Biochemist: The starting design is a 78-residue minibinder against bacterial cytidylate kinase.

Target: MKYRVITITREFGSGGRTIGKALGEKLGYDVYDYEFVKKMTMESGLEEDYIKEHGEDANKKNLFSFMWTNAGGSVSDQLFIAQREAITNLANKGNCIIVGRCADYILKDREDVFHVFIHADMDFRAERIVNKYGERTDSPEKRIKDKDKRRKAYYRYYTNYKWGDATNYHMSLNSGKLGIDHCVDLIMKGMDDTL

Starting binder: SIIDIYKKGLKKLIKYYLKQGMSEDARKILKDYAKEFKEVLAELYKKGDKKIKKKAKRATNILEALLRFLLDDDGNED

This is the structural model for those sequences.
Amino acid sequence: MKYRVITITREFGSGGRTIGKALGEKLGYDVYDYEFVKKMTMESGLEEDYIKEHGEDANKKNLFSFMWTNAGGSVSDQLFIAQREAITNLANKGNCIIVGRCADYILKDREDVFHVFIHADMDFRAERIVNKYGERTDSPEKRIKDKDKRRKAYYRYYTNYKWGDATNYHMSLNSGKLGIDHCVDLIMKGMDDTL
Amino acid sequence: SIIDIYKKGLKKLIKYYLKQGMSEDARKILKDYAKEFKEVLAELYKKGDKKIKKKAKRATNILEALLRFLLDDDGNED
Repeated sequence: MKYRVITITREFGSGGRTIGKALGEKLGYDVYDYEFVKKMTMESGLEEDYIKEHGEDANKKNLFSFMWTNAGGSVSDQLFIAQREAITNLANKGNCIIVGRCADYILKDREDVFHVFIHADMDFRAERIVNKYGERTDSPEKRIKDKDKRRKAYYRYYTNYKWGDATNYHMSLNSGKLGIDHCVDLIMKGMDDTL
Repeated sequence: SIIDIYKKGLKKLIKYYLKQGMSEDARKILKDYAKEFKEVLAELYKKGDKKIKKKAKRATNILEALLRFLLDDDGNED
């Protein structure tokens, strides 16, 4: 198969992570979400305590400590470089799905990566997050707008690209209109290079 | 120093935030701590000598970068 890696960028409540998990099951691919990527990046930067406890020199391997030194340029660049390395290492291993964290931008020049954007109408997303995560004091619409705003801000800051722009992706799918299972089938069909 | 105290607390709260699956409750705790740390840094910058102002400015930049990295793409959820 030409494509060894899938990136999924998604609107909050569109089911993008659910689609990623279903793809992982069908393809036998590992699924790495934002939580895994953040931990992988920050744990290498926070390993100082573990390494010090076990008598190893962690000075150059500790991102958190390095950021507080007078050694380098922009701290934001250091964090993004560490995340880029983590995501690139996952893609080099292959057979994985990476959800969020600018993976589409970081891997944009690779020929073995399939880029997907998942979106849905506000009504669909509002109902989905209430059913999946429950009611809260703020409305589901506000929760969606706030979370999408944070995702857009993160993306724009690091990439200077337009989050969700059709030109960034092989496919852009409306999960609310198509259904989760149909989106999975379409992505698998799109990745199929036996034609 | 007071910066070192807050730095150690920040490190612990980031570990806690990640351990708690980046929950909204843990996010709020981290945000509240960061707000307090920013206020302390602003006072140090305002009242400190040249050396202290430089340390406070650098600490503020690090704190803002960490918050952006950790909190702007807060996507534990679908």

How does it sit?

Structural biologist: Every structure and binding outcome here is computed, and none is measured. The binder's first and third helices cover a hydrophobic patch that includes target Met42, Phe64, Met67, Trp68, Val75 and Leu79. Its acidic tail reaches toward target Arg101, Lys147 and Arg150.

Biochemist: With that as the baseline, what does the first round, Ile62Val+Asp72Glu, do?

Structural biologist: Predicted binding stays about level, so neither mutation is kept. In the third helix, valine meets target Met67, Trp68 and Val75 just as isoleucine does. At tail position 72, either acid only grazes the target.

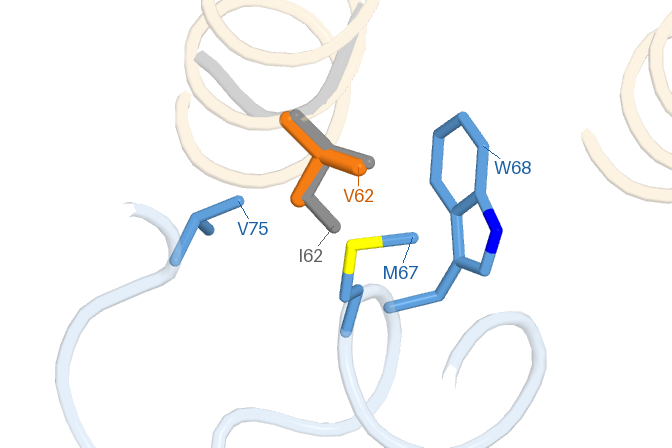
Ile62Val near target Met67, Trp68 and Val75, with the old binder overlaid on the new pose, the old side chain gray, the new orange and target residues blue. Throughout, dashed lines are the polar contacts of just the one model drawn; only those that persist from model to model count as bonds in the text.

Biochemist: What about Leu10Ser+Arg58Lys?

Structural biologist: The pair is predicted to impair binding and is dropped. Binder Leu10 and Arg58, in the first and third helices, only brush target Trp68 or its neighbors. The mutant cannot be placed reliably, so its contacts offer no explanation.

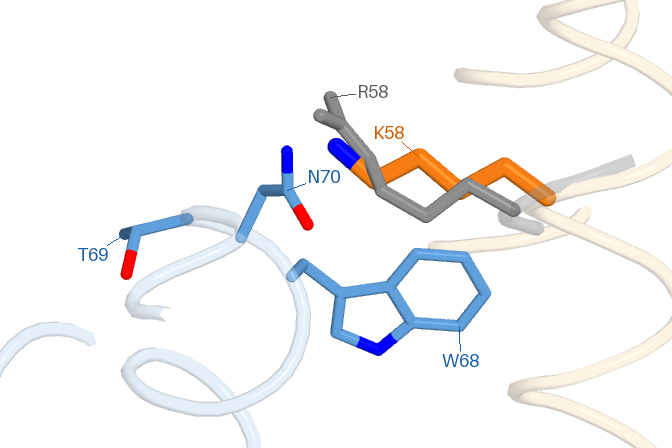
Arg58Lys with target Trp68, Thr69 and Asn70.

Biochemist: And Lys7Phe, in the first helix?

Structural biologist: It makes little predicted difference, and lysine stays. Lysine lies against target Phe64 and Trp68, whereas phenylalanine reaches only Trp68. Gains and losses elsewhere may cancel out.

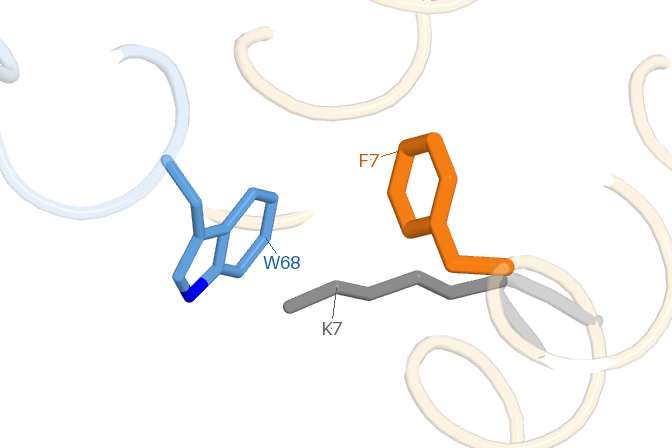
Lys7Phe beside target Trp68, with the old binder overlaid on the new pose.

Biochemist: How does Glu77Ile fare?

Structural biologist: It is predicted to improve binding and becomes the baseline. This tail position gives up a salt bridge to target Lys147 and a backbone hydrogen bond to Arg151, but stays against target Phe12 and Tyr133. Those aromatic rings plausibly prefer a hydrophobic neighbor, and binder Asp73 takes over the pairing with Lys147.

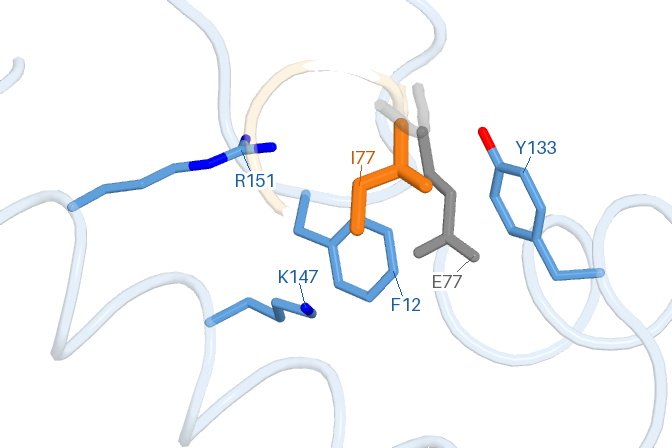
Glu77Ile with target Phe12, Tyr133, Lys147 and Arg151.

Biochemist: What happens with Ile14Tyr+Asn76His?

Structural biologist: Predicted binding is severely impaired, so both are discarded. In the first helix, position 14 trades target Phe64 for Met42. In the tail, histidine still touches target Glu35 but lacks asparagine's hydrogen bond to it. Either the added bulk or the missing bond could matter; this round cannot separate them.

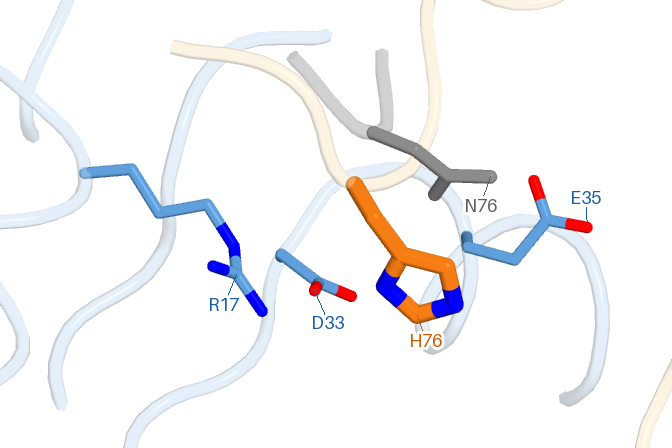
Asn76His with target Arg17, Asp33 and Glu35.

Biochemist: And Asp78Tyr, at the tail's tip?

Structural biologist: The prediction hardly moves, and the baseline stands. Aspartate forms a salt bridge with target Arg128 and hydrogen bonds with Gly15, Thr18 and Tyr133. Tyrosine simply rests on Tyr133, while binder Ile77 loses its aromatic partners. The contacts don't explain why these losses cost so little.

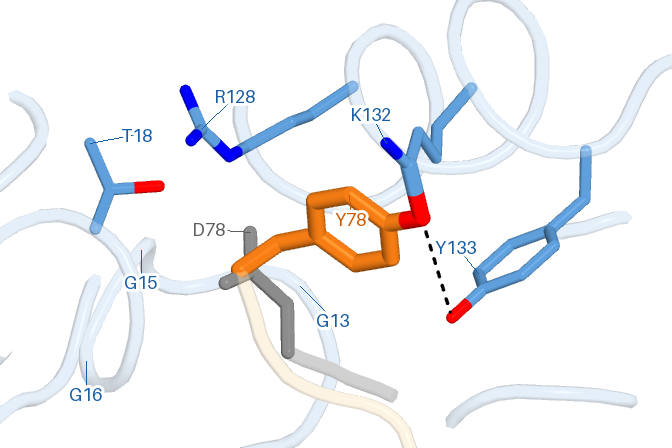
Asp78Tyr with target Gly15, Thr18, Arg128, Lys132 and Tyr133.

Biochemist: What does Asp72Ile do?

Structural biologist: It is predicted to impair binding, so aspartate remains. In the current baseline, this tail residue lies against target Tyr34 and makes a backbone hydrogen bond with Lys38. Isoleucine loses both and merely skims target Arg150. Since glutamate is tolerated in the earlier pair, an acid may help position this stretch.

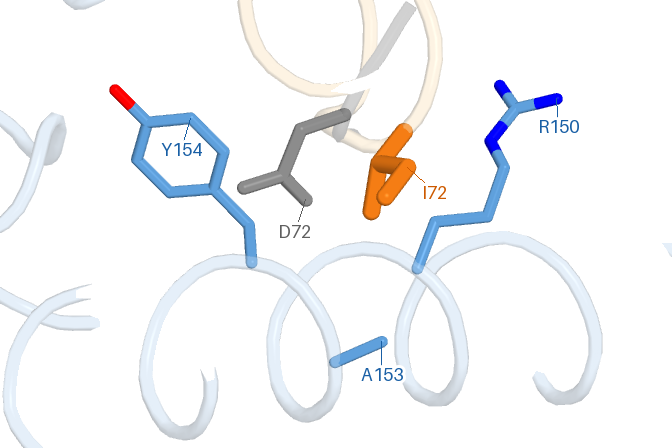
Asp72Ile near target Arg150, Ala153 and Tyr154, with the old binder overlaid on the new pose.

Biochemist: How about Ile62Thr?

Structural biologist: Predicted binding improves, and threonine joins the baseline. It preserves isoleucine's contacts with target Met67, Trp68 and Val75 and adds a hydrogen bond to the Met67 backbone. Threonine is branched like isoleucine and valine but carries a hydroxyl, which probably lets it fill the site while satisfying a polar group.

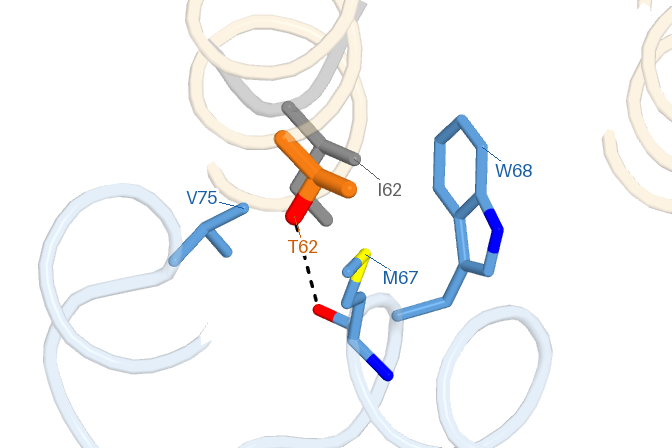
Ile62Thr with target Met67, Trp68 and Val75.

Biochemist: And Thr62Arg+Asp73Leu?

Structural biologist: Together they are predicted to impair binding greatly, and neither is retained. Arginine keeps threonine's partners and adds hydrogen bonds to the backbone of target Thr69 and Gly73. In the tail, leucine forfeits the salt bridge to target Lys147 and finds no lasting partner. Lost charge pairing or arginine's bulk could be responsible, so extra hydrogen bonds guarantee nothing.

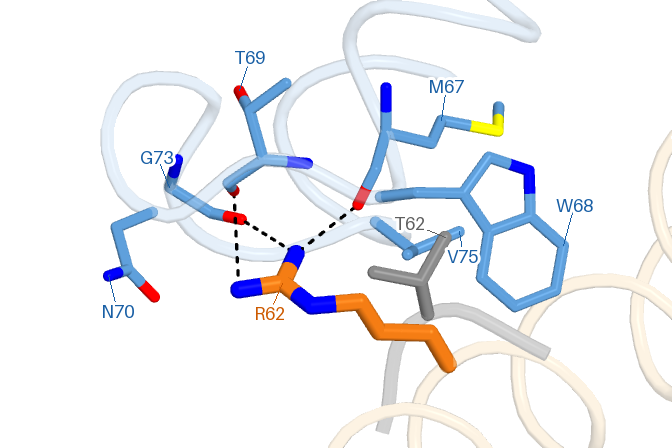
Thr62Arg with target Met67, Trp68, Thr69, Gly73 and Val75.

Biochemist: What comes of Leu13Ile+Asp74Leu?

Structural biologist: This pair is predicted to improve binding, and both carry forward. Position 13, in the first helix, has no persistent target contact before or after. In the tail, leucine surrenders a salt bridge to target Arg151 but keeps the backbone hydrogen bond, and its packing spreads from target Tyr34 and Arg151 to include Arg150 and Tyr154. Tyrosine rings and arginine's carbon chain can suit leucine. Binder Asp72 and Asp73 also gain salt bridges to target Lys38 and Arg150, respectively. Still, neither mutation is tested alone, so the credit belongs to the pair.

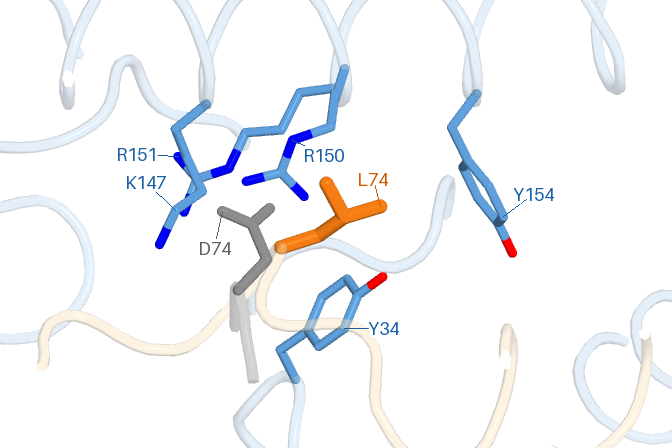
Asp74Leu with target Tyr34, Lys147, Arg150, Arg151 and Tyr154.

Biochemist: What about Phe69Asn, in the third helix?

Structural biologist: It sharply impairs predicted binding, so phenylalanine stays. The ring spans target Lys38, Thr41, Met42 and Leu79, while asparagine reaches only Leu79. A small polar side chain probably leaves this largely nonpolar surface poorly covered.

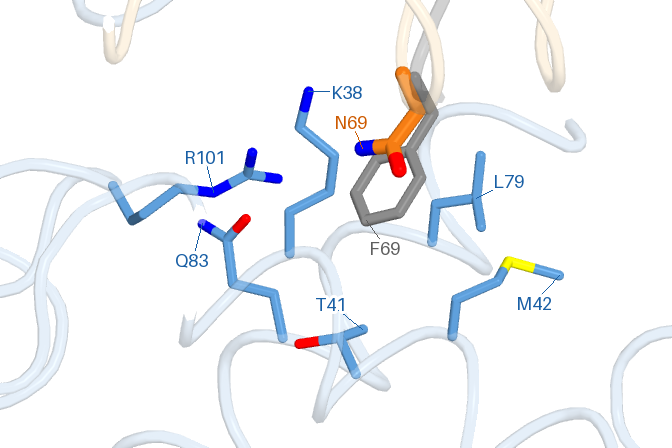
Phe69Asn with target Lys38, Thr41, Met42 and Leu79.

Biochemist: And Phe37Met, in the second helix?

Structural biologist: Predicted binding is essentially unchanged, and the baseline holds. Both side chains lean on target Trp68, suggesting that a flexible hydrophobic chain can stand in for the ring.

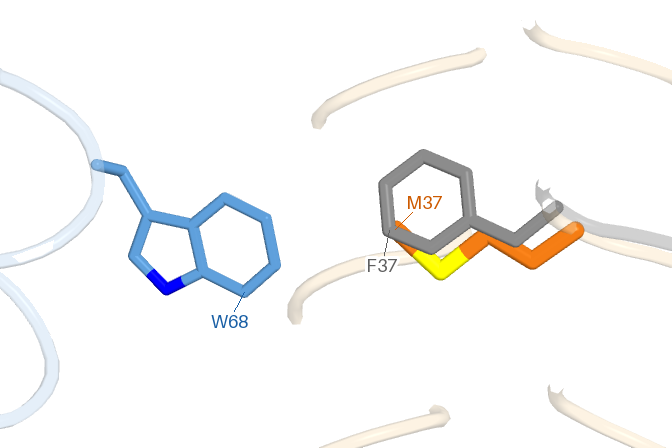
Phe37Met beside target Trp68.

Biochemist: What does Phe37Tyr do there?

Structural biologist: It too is about neutral in the prediction and is not adopted. Tyrosine maintains the contact with target Trp68, and its hydroxyl apparently adds little.

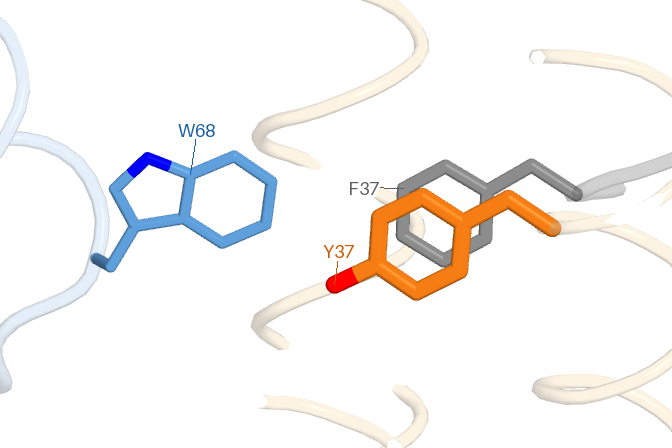
Phe37Tyr beside target Trp68.

Biochemist: How does Lys7His fare?

Structural biologist: Histidine is predicted to impair binding and is set aside. Both residues touch target Trp68, so the contacts leave this unexplained. With phenylalanine tolerated earlier, a ring alone is an unlikely cause.

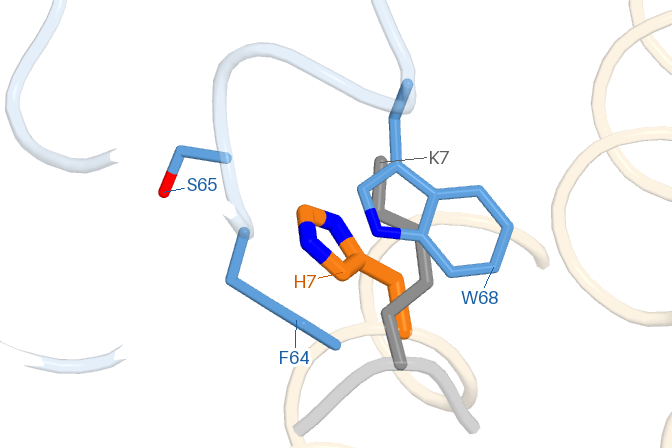
Lys7His with target Phe64, Ser65 and Trp68.

Biochemist: And Lys11Met+Leu18Ala?

Structural biologist: These first-helix mutations impair predicted binding, and neither is kept. Position 11 stays on target Phe64 but exchanges Leu46 for Asn62 and Ser65. Alanine retains leucine's contact with target Met42 but loses Lys39. Binder Thr62 also loses its hydrogen bond to target Met67, so the helices may sit differently, though neither mutation can be singled out.

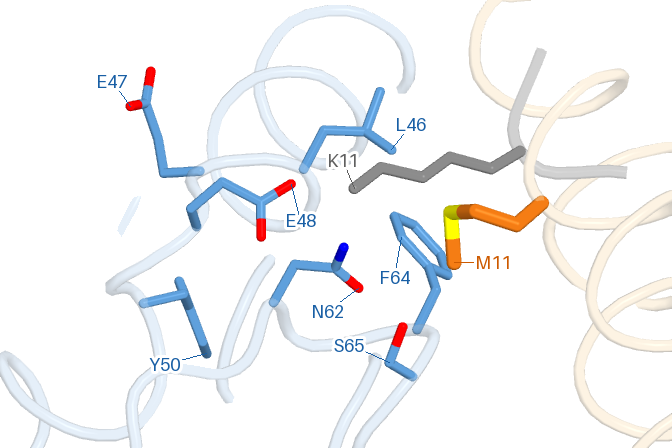
Lys11Met with target Leu46, Asn62, Phe64 and Ser65.

Biochemist: Which design comes out best overall?

Structural biologist: The one carrying Leu13Ile+Ile62Thr+Asp74Leu+Glu77Ile. It is predicted to bind far better than the start, with a confidently modelled interface.

Its sequence is: SIIDIYKKGLKKIIKYYLKQGMSEDARKILKDYAKEFKEVLAELYKKGDKKIKKKAKRATNTLEALLRFLLDDLGNID

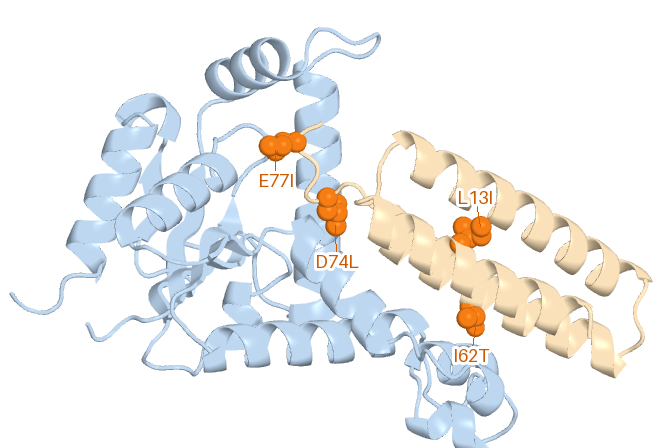
The final complex, with the target pale blue, the binder pale orange and side chains that differ from the start as orange spheres.

Biochemist: So what does this target want from a binder?

Structural biologist: The predictions favor helices that cover its hydrophobic patch. That means a large nonpolar side chain like binder Phe69 against target Met42 and Leu79, and a compact hydrogen-bonding one like binder Thr62 beside target Met67 and Trp68. Binder Leu10, Leu18 and Leu66 add to that face, while position 37 accepts phenylalanine, methionine or tyrosine.

In the binder's tail, they favor acids at 72 and 73 facing the target's lysines and arginines, isoleucine at 77 against its aromatic rings, and leucine at 74, although the evidence for 73 and 74 comes from paired mutations. They argue against asparagine at 69, isoleucine at 72 and histidine at 7, and against the pairs Leu10Ser+Arg58Lys, Lys11Met+Leu18Ala and especially Ile14Tyr+Asn76His and Thr62Arg+Asp73Leu.